Student: The target is the broad specificity phosphatase PhoE from Nocardiopsis, or possibly one domain of it: MSEQPVVQPLEAPLIPRPDPNPTTLRAAVAQVAPSRLKEFDTSLLEASTKAQANQSIGPLWLFCRSWAQKVQVQRYPDVARRLDEMVARVEQGHSESIEALTEVSRILAWADAELDK

The starting binder is a nanobody: QVQLVESGGGLVQAGGSLRLSCAASGSISSNVIMGWYRQAPGKQRELVAAIFSKGRTEYGDFVKGRFTISRGNAKNTVYLQMNSLSVEDTAVYYCAAWRLPPGYFVQLYWGQGTQVTVSS

The two are predicted to dock like this:
Amino acid sequence: MSEQPVVQPLEAPLIPRPDPNPTTLRAAVAQVAPSRLKEFDTSLLEASTKAQANQSIGPLWLFCRSWAQKVQVQRYPDVARRLDEMVARVEQGHSESIEALTEVSRILAWADAELDK
Amino acid sequence: QVQLVESGGGLVQAGGSLRLSCAASGSISSNVIMGWYRQAPGKQRELVAAIFSKGRTEYGDFVKGRFTISRGNAKNTVYLQMNSLSVEDTAVYYCAAWRLPPGYFVQLYWGQGTQVTVSS
Repeated sequence: MSEQPVVQPLEAPLIPRPDPNPTTLRAAVAQVAPSRLKEFDTSLLEASTKAQANQSIGPLWLFCRSWAQKVQVQRYPDVARRLDEMVARVEQGHSESIEALTEVSRILAWADAELDK
Repeated sequence: QVQLVESGGGLVQAGGSLRLSCAASGSISSNVIMGWYRQAPGKQRELVAAIFSKGRTEYGDFVKGRFTISRGNAKNTVYLQMNSLSVEDTAVYYCAAWRLPPGYFVQLYWGQGTQVTVSS
């Protein structure tokens, strides 16, 4: 039985972990991933529209969870660089693609798990 | 946001076959890798199979030859044909989708899982 390596950021985070609400998350995205603000705003509009159509907070909760995960990665520059490298490998080569997909999944699972702490 | 819904799990005798299906709903781009993971009690989730946007497939070492992943005509559905099943294949099987750059952060979506139980 092999155990996956634990993701351990090597550097201090750029910002503290934001509360998972749209206002605080948007401010965090502006700090750590400003090129993604348009995507954030579009995703918020989609989630809000779906929440209204469903009469449920669920879509907004999922939106906040998803973007909190992205900020968790982006606030650690070494982790963000590793993720970018693995994504590039997924696009390039077949044998490296499987290993890279595994690493992408591990990084995203780590970020998700950290949100529960 | 993307939702993934699995179906086709159930109870099957050792040596038998099962076909899992996964349908994606929501905004899904053409640059999506889809696949299957499984998780047995007390074990880590492990990759079973992946199918890339251009049709290339990859399998975990333990399932190559017995399982086949394929994509439906609409490209928002994937299938896992599982043959020659053994009790070691008993697990919850999860559909997964990776949305890749450019234009988006990488995103991994999970289904809720479907139970496969292989009896001896």

How does it sit?

Tutor: All structures and binding outcomes here are computed, not measured. Numbering is sequential along each chain. The binder's Ile33, Leu47, Phe52, Glu58 and Trp98 cover a target helix around Ile98 and Leu101. Its Tyr37 and Trp98 hydrogen-bond to target Ser105, and its Arg56 to target Ser97. CDR3 also reaches the target's Val87 and charged Arg36, Glu39 and Lys70.

Student: Binder Glu58, in CDR2, rests against target Ile98. Can E58Y be regarded as beneficial?

Tutor: Yes, it is predicted to help, and this mutant becomes the parent. Tyr58 meets the same isoleucine, whose nonpolar side chain may suit the ring.

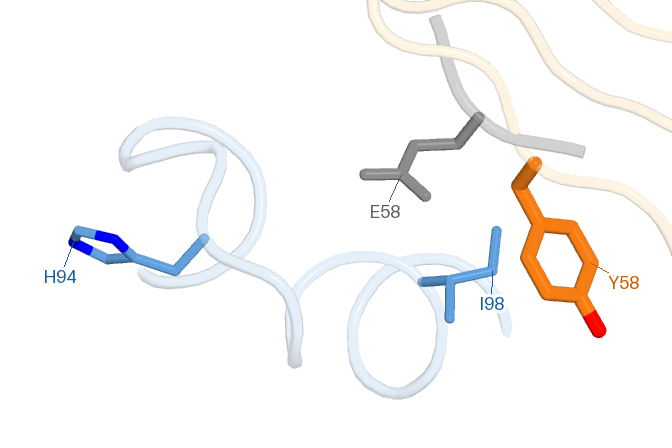
E58Y near target His94 and Ile98, with the old side chain gray, the new one orange and target residues blue. Only one of the repeated predictions is pictured each time, with dashes for its possible hydrogen bonds; the text goes by what most predictions agree on, which may be fewer bonds.

Student: Binder Ser29 has no lasting contact, while Phe105 lies against target Arg36, Lys70 and Gln74, its backbone bonding to target Glu39. Do S29T and F105T make a better or worse binder?

Tutor: A far worse one, as modelled. No reliable pose emerges. Losing the ring's packing may be responsible, though this pair cannot establish that.

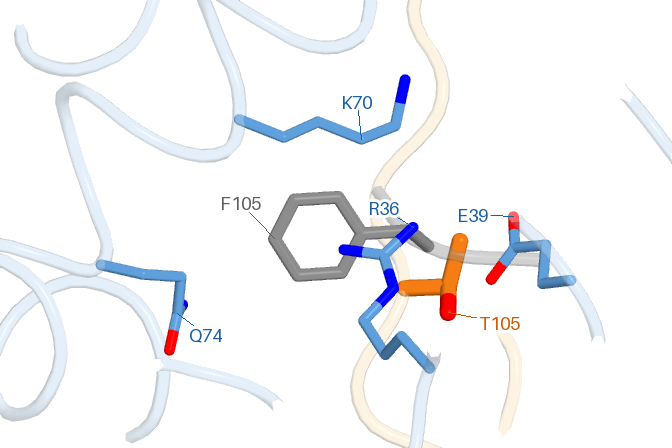
F105T with target Arg36, Glu39, Lys70 and Gln74.

Student: Binder Gln107, in CDR3, hydrogen-bonds to target Ser66 and Lys70. Can I order Q107Y without worrying about losing binding?

Tutor: No, predicted binding drops sharply. The mutant cannot be placed confidently; tyrosine is perhaps too bulky for that polar spot.

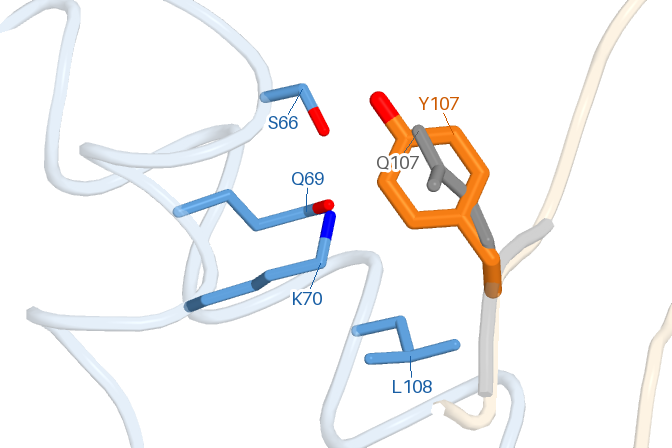
Q107Y laid onto the parent's pose, near target Ser66, Gln69 and Lys70.

Student: Would I33M, F105S and L108E strengthen the grip? Binder Ile33 touches target Leu101, Phe105 covers the charged patch, and binder Leu108 meets target Ser105.

Tutor: No, the modelled grip is much weaker, with no dependable pose. Separate packing sites change together, so the blame cannot be assigned.

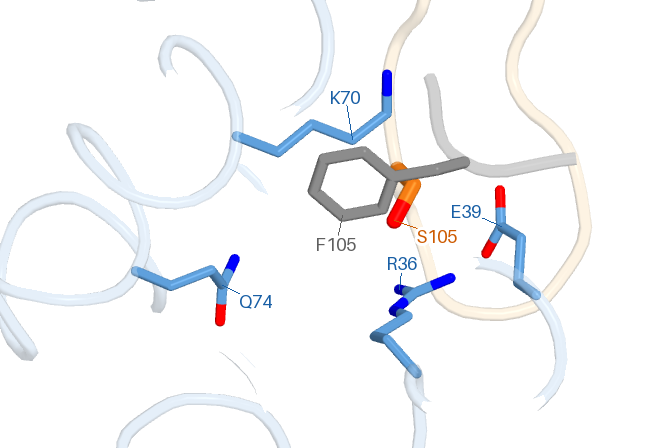
F105S laid onto the parent's pose, near target Arg36, Glu39, Lys70 and Gln74.

Student: Binder Phe52 leans on target Ser97, and binder Tyr104 grazes target Glu39. How do F52T and Y104G change affinity?

Tutor: They are predicted to lower it. The binder shifts, with Thr52 brushing target Val90 and Gly104 brushing target Asp84. Some new packing appears, but binder Pro101 leaves target Val87, and the bonds from Trp98 to target Ser105 and from Phe105 to target Glu39 disappear. Those losses plausibly outweigh the gains.

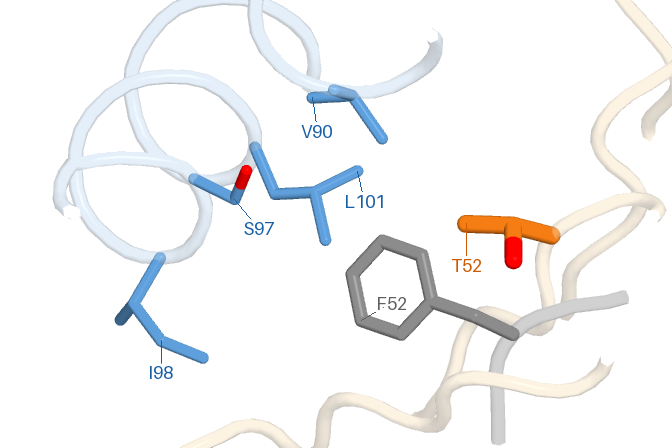
F52T with target Val90, Ser97, Ile98 and Leu101.

Student: Is F105T alone beneficial, replacing the ring against target Arg36, Lys70 and Gln74?

Tutor: No, it is computed to be highly detrimental, leaving no trustworthy pose. This parent apparently depends on the ring to seat CDR3.

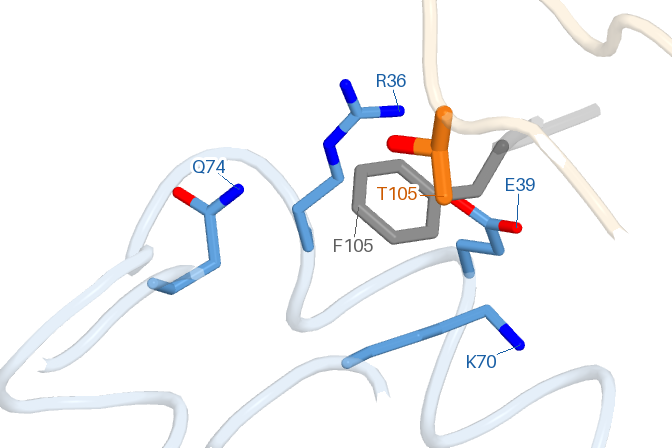
F105T laid onto the parent's pose, near target Arg36, Glu39, Lys70 and Gln74.

Student: S29T and F52T change a CDR1 serine without steady contacts and the CDR2 ring beside target Ser97. Better binder or worse?

Tutor: Much worse, by prediction, and without a settled pose. Both mutants carrying Thr52 fare poorly, which casts suspicion on it without isolating it.

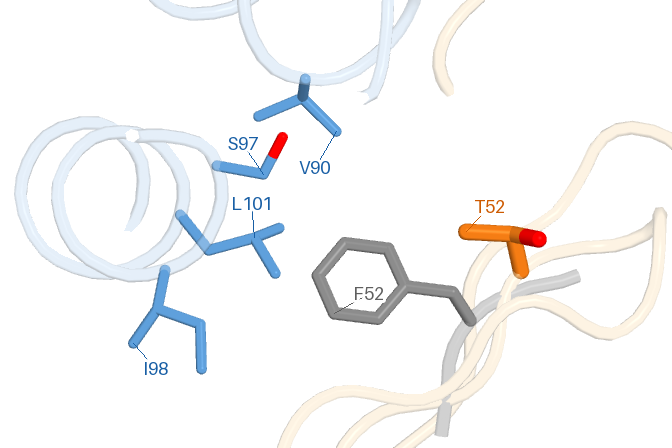
F52T beside target Val90, Ser97, Ile98 and Leu101.

Student: Can I safely order P102L, V106A and L108I together? In the parent, Pro102 skims target Glu91, Val106 contacts target Leu83 and Val87, and Leu108 meets target Ser105.

Tutor: No, expect a large loss of binding. There is no reliable pose to explain it, but alanine may cover the hydrophobic patch poorly, and removing proline may loosen the loop.

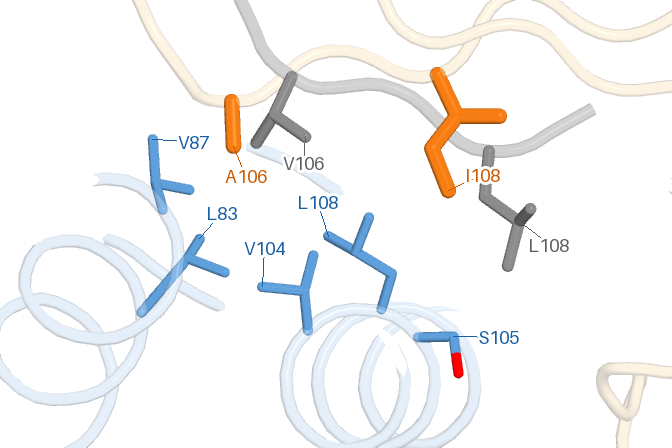
V106A and L108I with target Leu83, Val87 and Ser105.

Student: Binder Trp98 contacts target Leu101 and Ser105, Pro102 skims target Glu91, and Gln107 bonds to target Ser66 and Lys70. Would W98R, P102E and Q107G tighten the grip?

Tutor: No, the predicted grip weakens greatly, and placement is uncertain. Putting a charge against leucine and deleting a hydrogen-bonding side chain could both hurt.

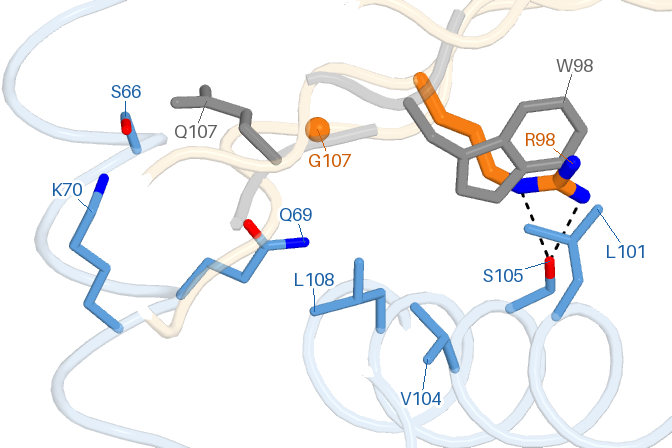
W98R and Q107G with target Ser66, Lys70, Leu101 and Ser105.

Student: How do Y58D, G103Y and L108Q change affinity? Binder Tyr58 touches target Ile98, Gly103 has no regular partner, and binder Leu108 touches target Ser105.

Tutor: They raise predicted affinity, giving a new parent. Asp58 and Gln108 keep the packing and add hydrogen bonds, to the target's Ile98 backbone and Ser105 respectively. Tyr103 grazes target Arg36 and Glu39, which its loop neighbors now engage. Aspartate may suit exposed backbone near the start of a helix, but no single mutation can take the credit.

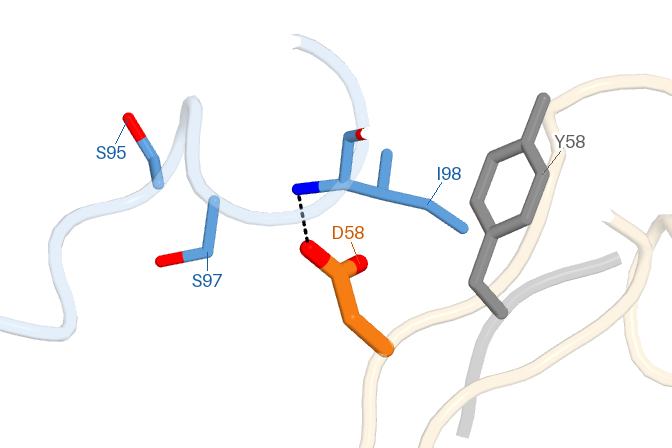
Y58D with target Ser95, Ser97 and Ile98.

Student: Are S30D, F105T and Q107T beneficial together? Binder Ser30 has no stable contact, Phe105 covers the charged patch and target Leu83, and Gln107 bonds to target Ser66 and Lys70.

Tutor: Yes, modelled binding improves, and all are carried forward. Thr105 hydrogen-bonds to target Arg36 and Glu39 and rests on target Lys70. Thr107 keeps the bond to that lysine, while Asp30 finds no steady partner. F105T alone badly hurts the earlier parent, so its effect seems to depend on the surrounding sequence.

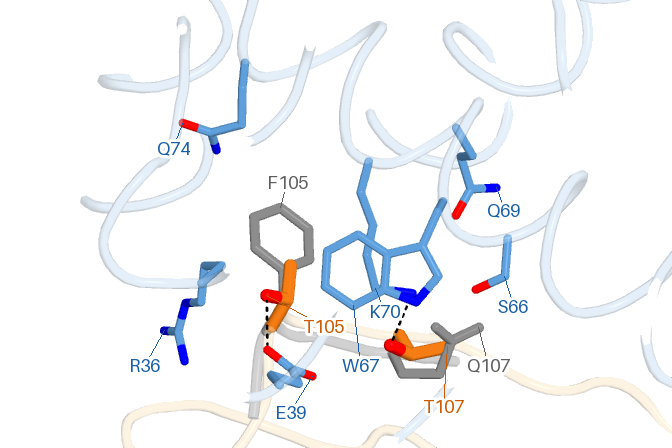
F105T and Q107T with target Arg36, Glu39, Ser66 and Lys70.

Student: Binder Phe52 now sits against target Val90 and Leu101, while Tyr104 brushes target Arg36 and Glu39. Do F52V and Y104G make a better or worse binder?

Tutor: A better one in the predictions, and the next parent. Val52 has no persistent contact, and Gly104 only skims target Glu39. However, binder Asp58 gains a bond to target Ser97's backbone, and binder Leu100 replaces Val106 against target Val87. Smaller side chains may let these neighbors settle closer.

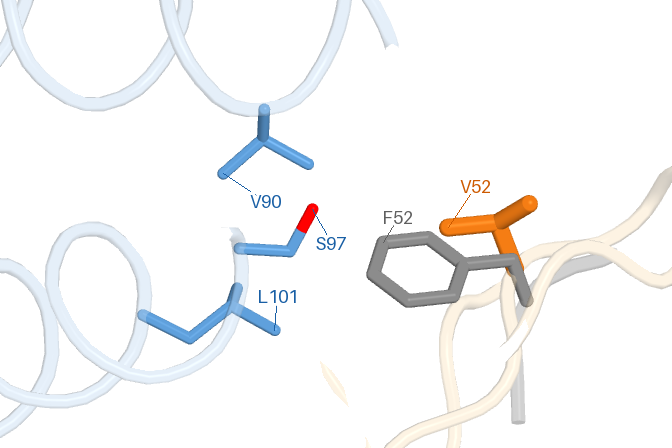
F52V with target Val90, Ser97 and Leu101.

Student: Binder Ser53, in CDR2, makes no lasting contact. Can I order S53A without losing binding?

Tutor: Yes, binding is expected to hold about steady. Alanine has no partner either, which probably explains it. The parent stays unchanged.

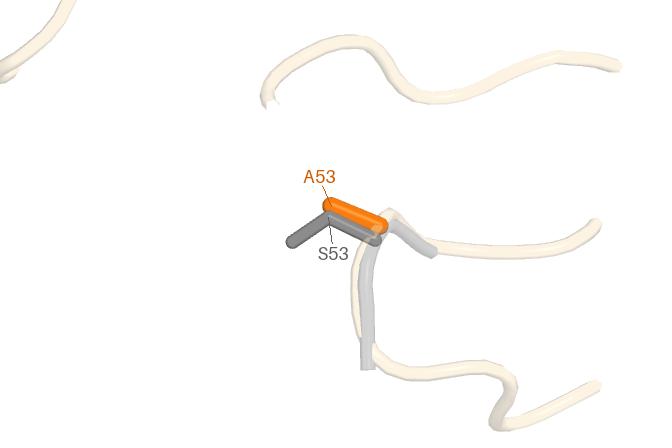
S53A, with no target residue close enough to draw.

Student: Would V52T and P101S strengthen the grip? Binder Val52 lacks a steady partner, and Pro101 lightly touches target Val87 and Glu91.

Tutor: No, the computed grip is far weaker, with no convincing pose. Such sparse contacts do not explain the loss, though Thr52 again appears in a poorer mutant.

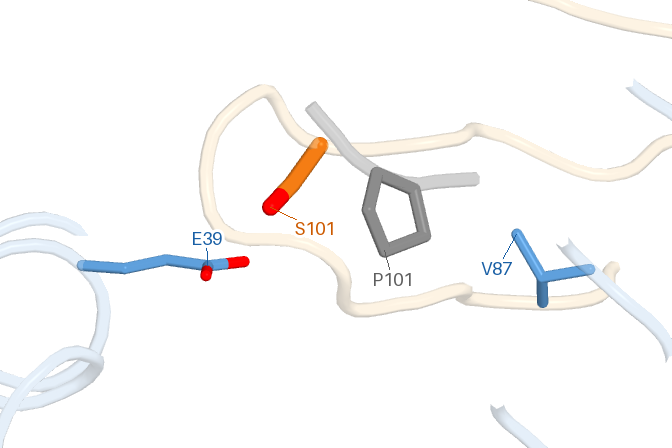
P101S laid onto the parent's pose, near target Glu39 and Val87.

Student: How does L100I with P101S change affinity? Binder Leu100 lies against target Val87 and Val90, beside that same proline.

Tutor: Predicted affinity rises, and this becomes the parent. Ile100 meets target Val87 and Glu91, Ser101 hydrogen-bonds to target Glu39, and Tyr103 settles against target Lys38 and Glu39. Binder Thr105 loses its backbone bond there. The serine hydroxyl plausibly suits the carboxylate, hinting that V52T drives the preceding loss.

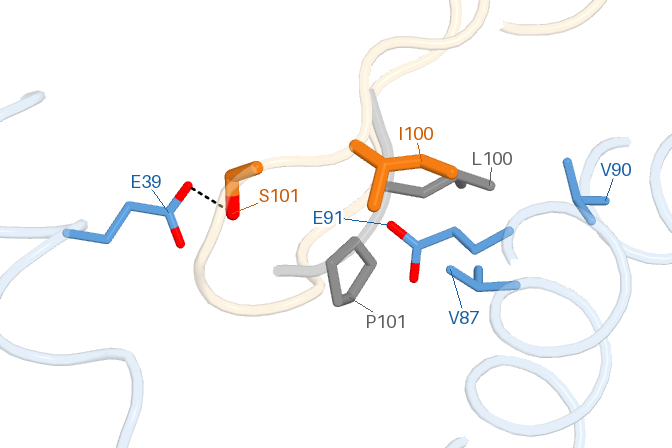
L100I and P101S with target Glu39, Val87, Val90 and Glu91.

Student: Can I100F, Y103R and V106W be considered beneficial? Binder Ile100 and Val106 both touch target Val87, and Tyr103 lies along target Lys38 and Glu39.

Tutor: No, they are predicted to be very harmful, and no pose is dependable. The large rings may crowd the valine patch, and the target's lysine may repel arginine.

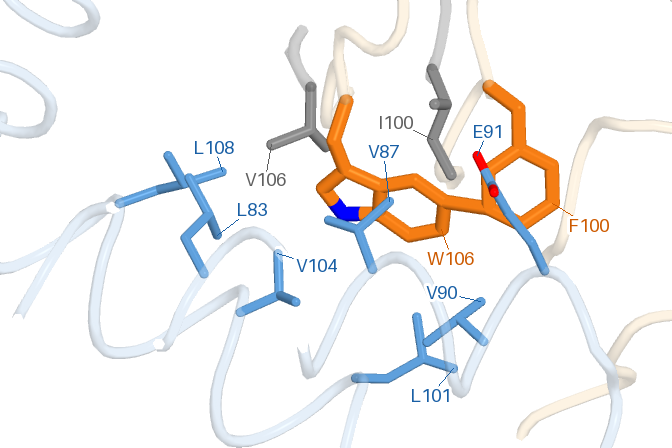
V106W and I100F with target Leu83, Val87, Val90 and Glu91.

Student: Binder Trp98 rests on target Leu101 and bonds to target Ser105, while Gly104 just reaches target Arg36. Do W98F and G104Q give a better or worse binder?

Tutor: A far worse one, as computed. Phe98 contacts target Leu101 and Val104 but lacks the ring NH to bond with the serine. Gln104 bonds to target Glu91, while Asp58 loses its bond to target Ser97. The lost bonds may matter, as may glycine's flexibility.

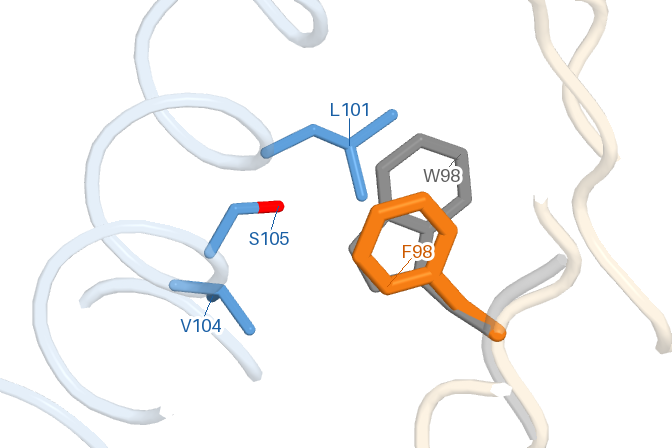
W98F with target Leu101, Val104 and Ser105.

Student: Which design is best overall?

Tutor: The parent carrying S30D, F52V, E58D, L100I, P101S, G103Y, Y104G, F105T, Q107T and L108Q relative to the start. It has a confidently modelled interface and is predicted to bind far better than the starting design: QVQLVESGGGLVQAGGSLRLSCAASGSISDNVIMGWYRQAPGKQRELVAAIVSKGRTDYGDFVKGRFTISRGNAKNTVYLQMNSLSVEDTAVYYCAAWRISPYGTVTQYWGQGTQVTVSS

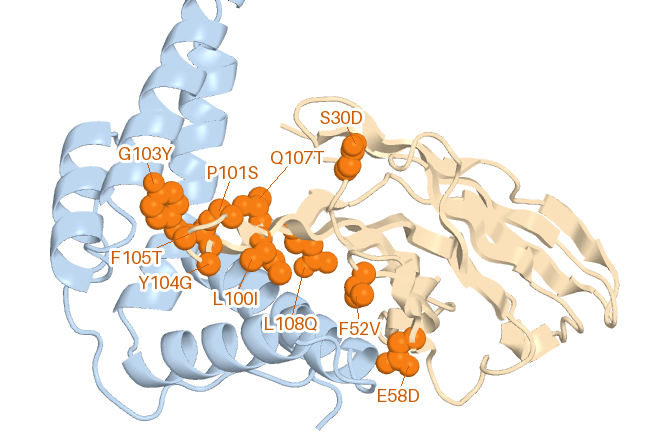
The final complex, with the target pale blue, the binder pale orange and side chains that differ from the start as orange spheres.

Student: What does this target want from a binder?

Tutor: The predictions favor nonpolar cover for target Ile98 and Leu101, from binder Ile33, Leu47 and Trp98. Hydrogen bonds flank it: binder Arg56 and Asp58 hold the start of that helix, while Tyr37, Trp98 and Gln108 converge on target Ser105.

In CDR3, they favor modest aliphatic side chains at 100 and 106 against target Val87, small hydroxyl-bearing ones at 101, 105 and 107 toward target Glu39 and Lys70, and tyrosine at 103 along target Lys38. They disfavor tyrosine at binder position 107 and, in combinations, threonine at 52, large rings at 100 and 106, and replacing Trp98. Most gains come in groups, so those mutations are best kept together.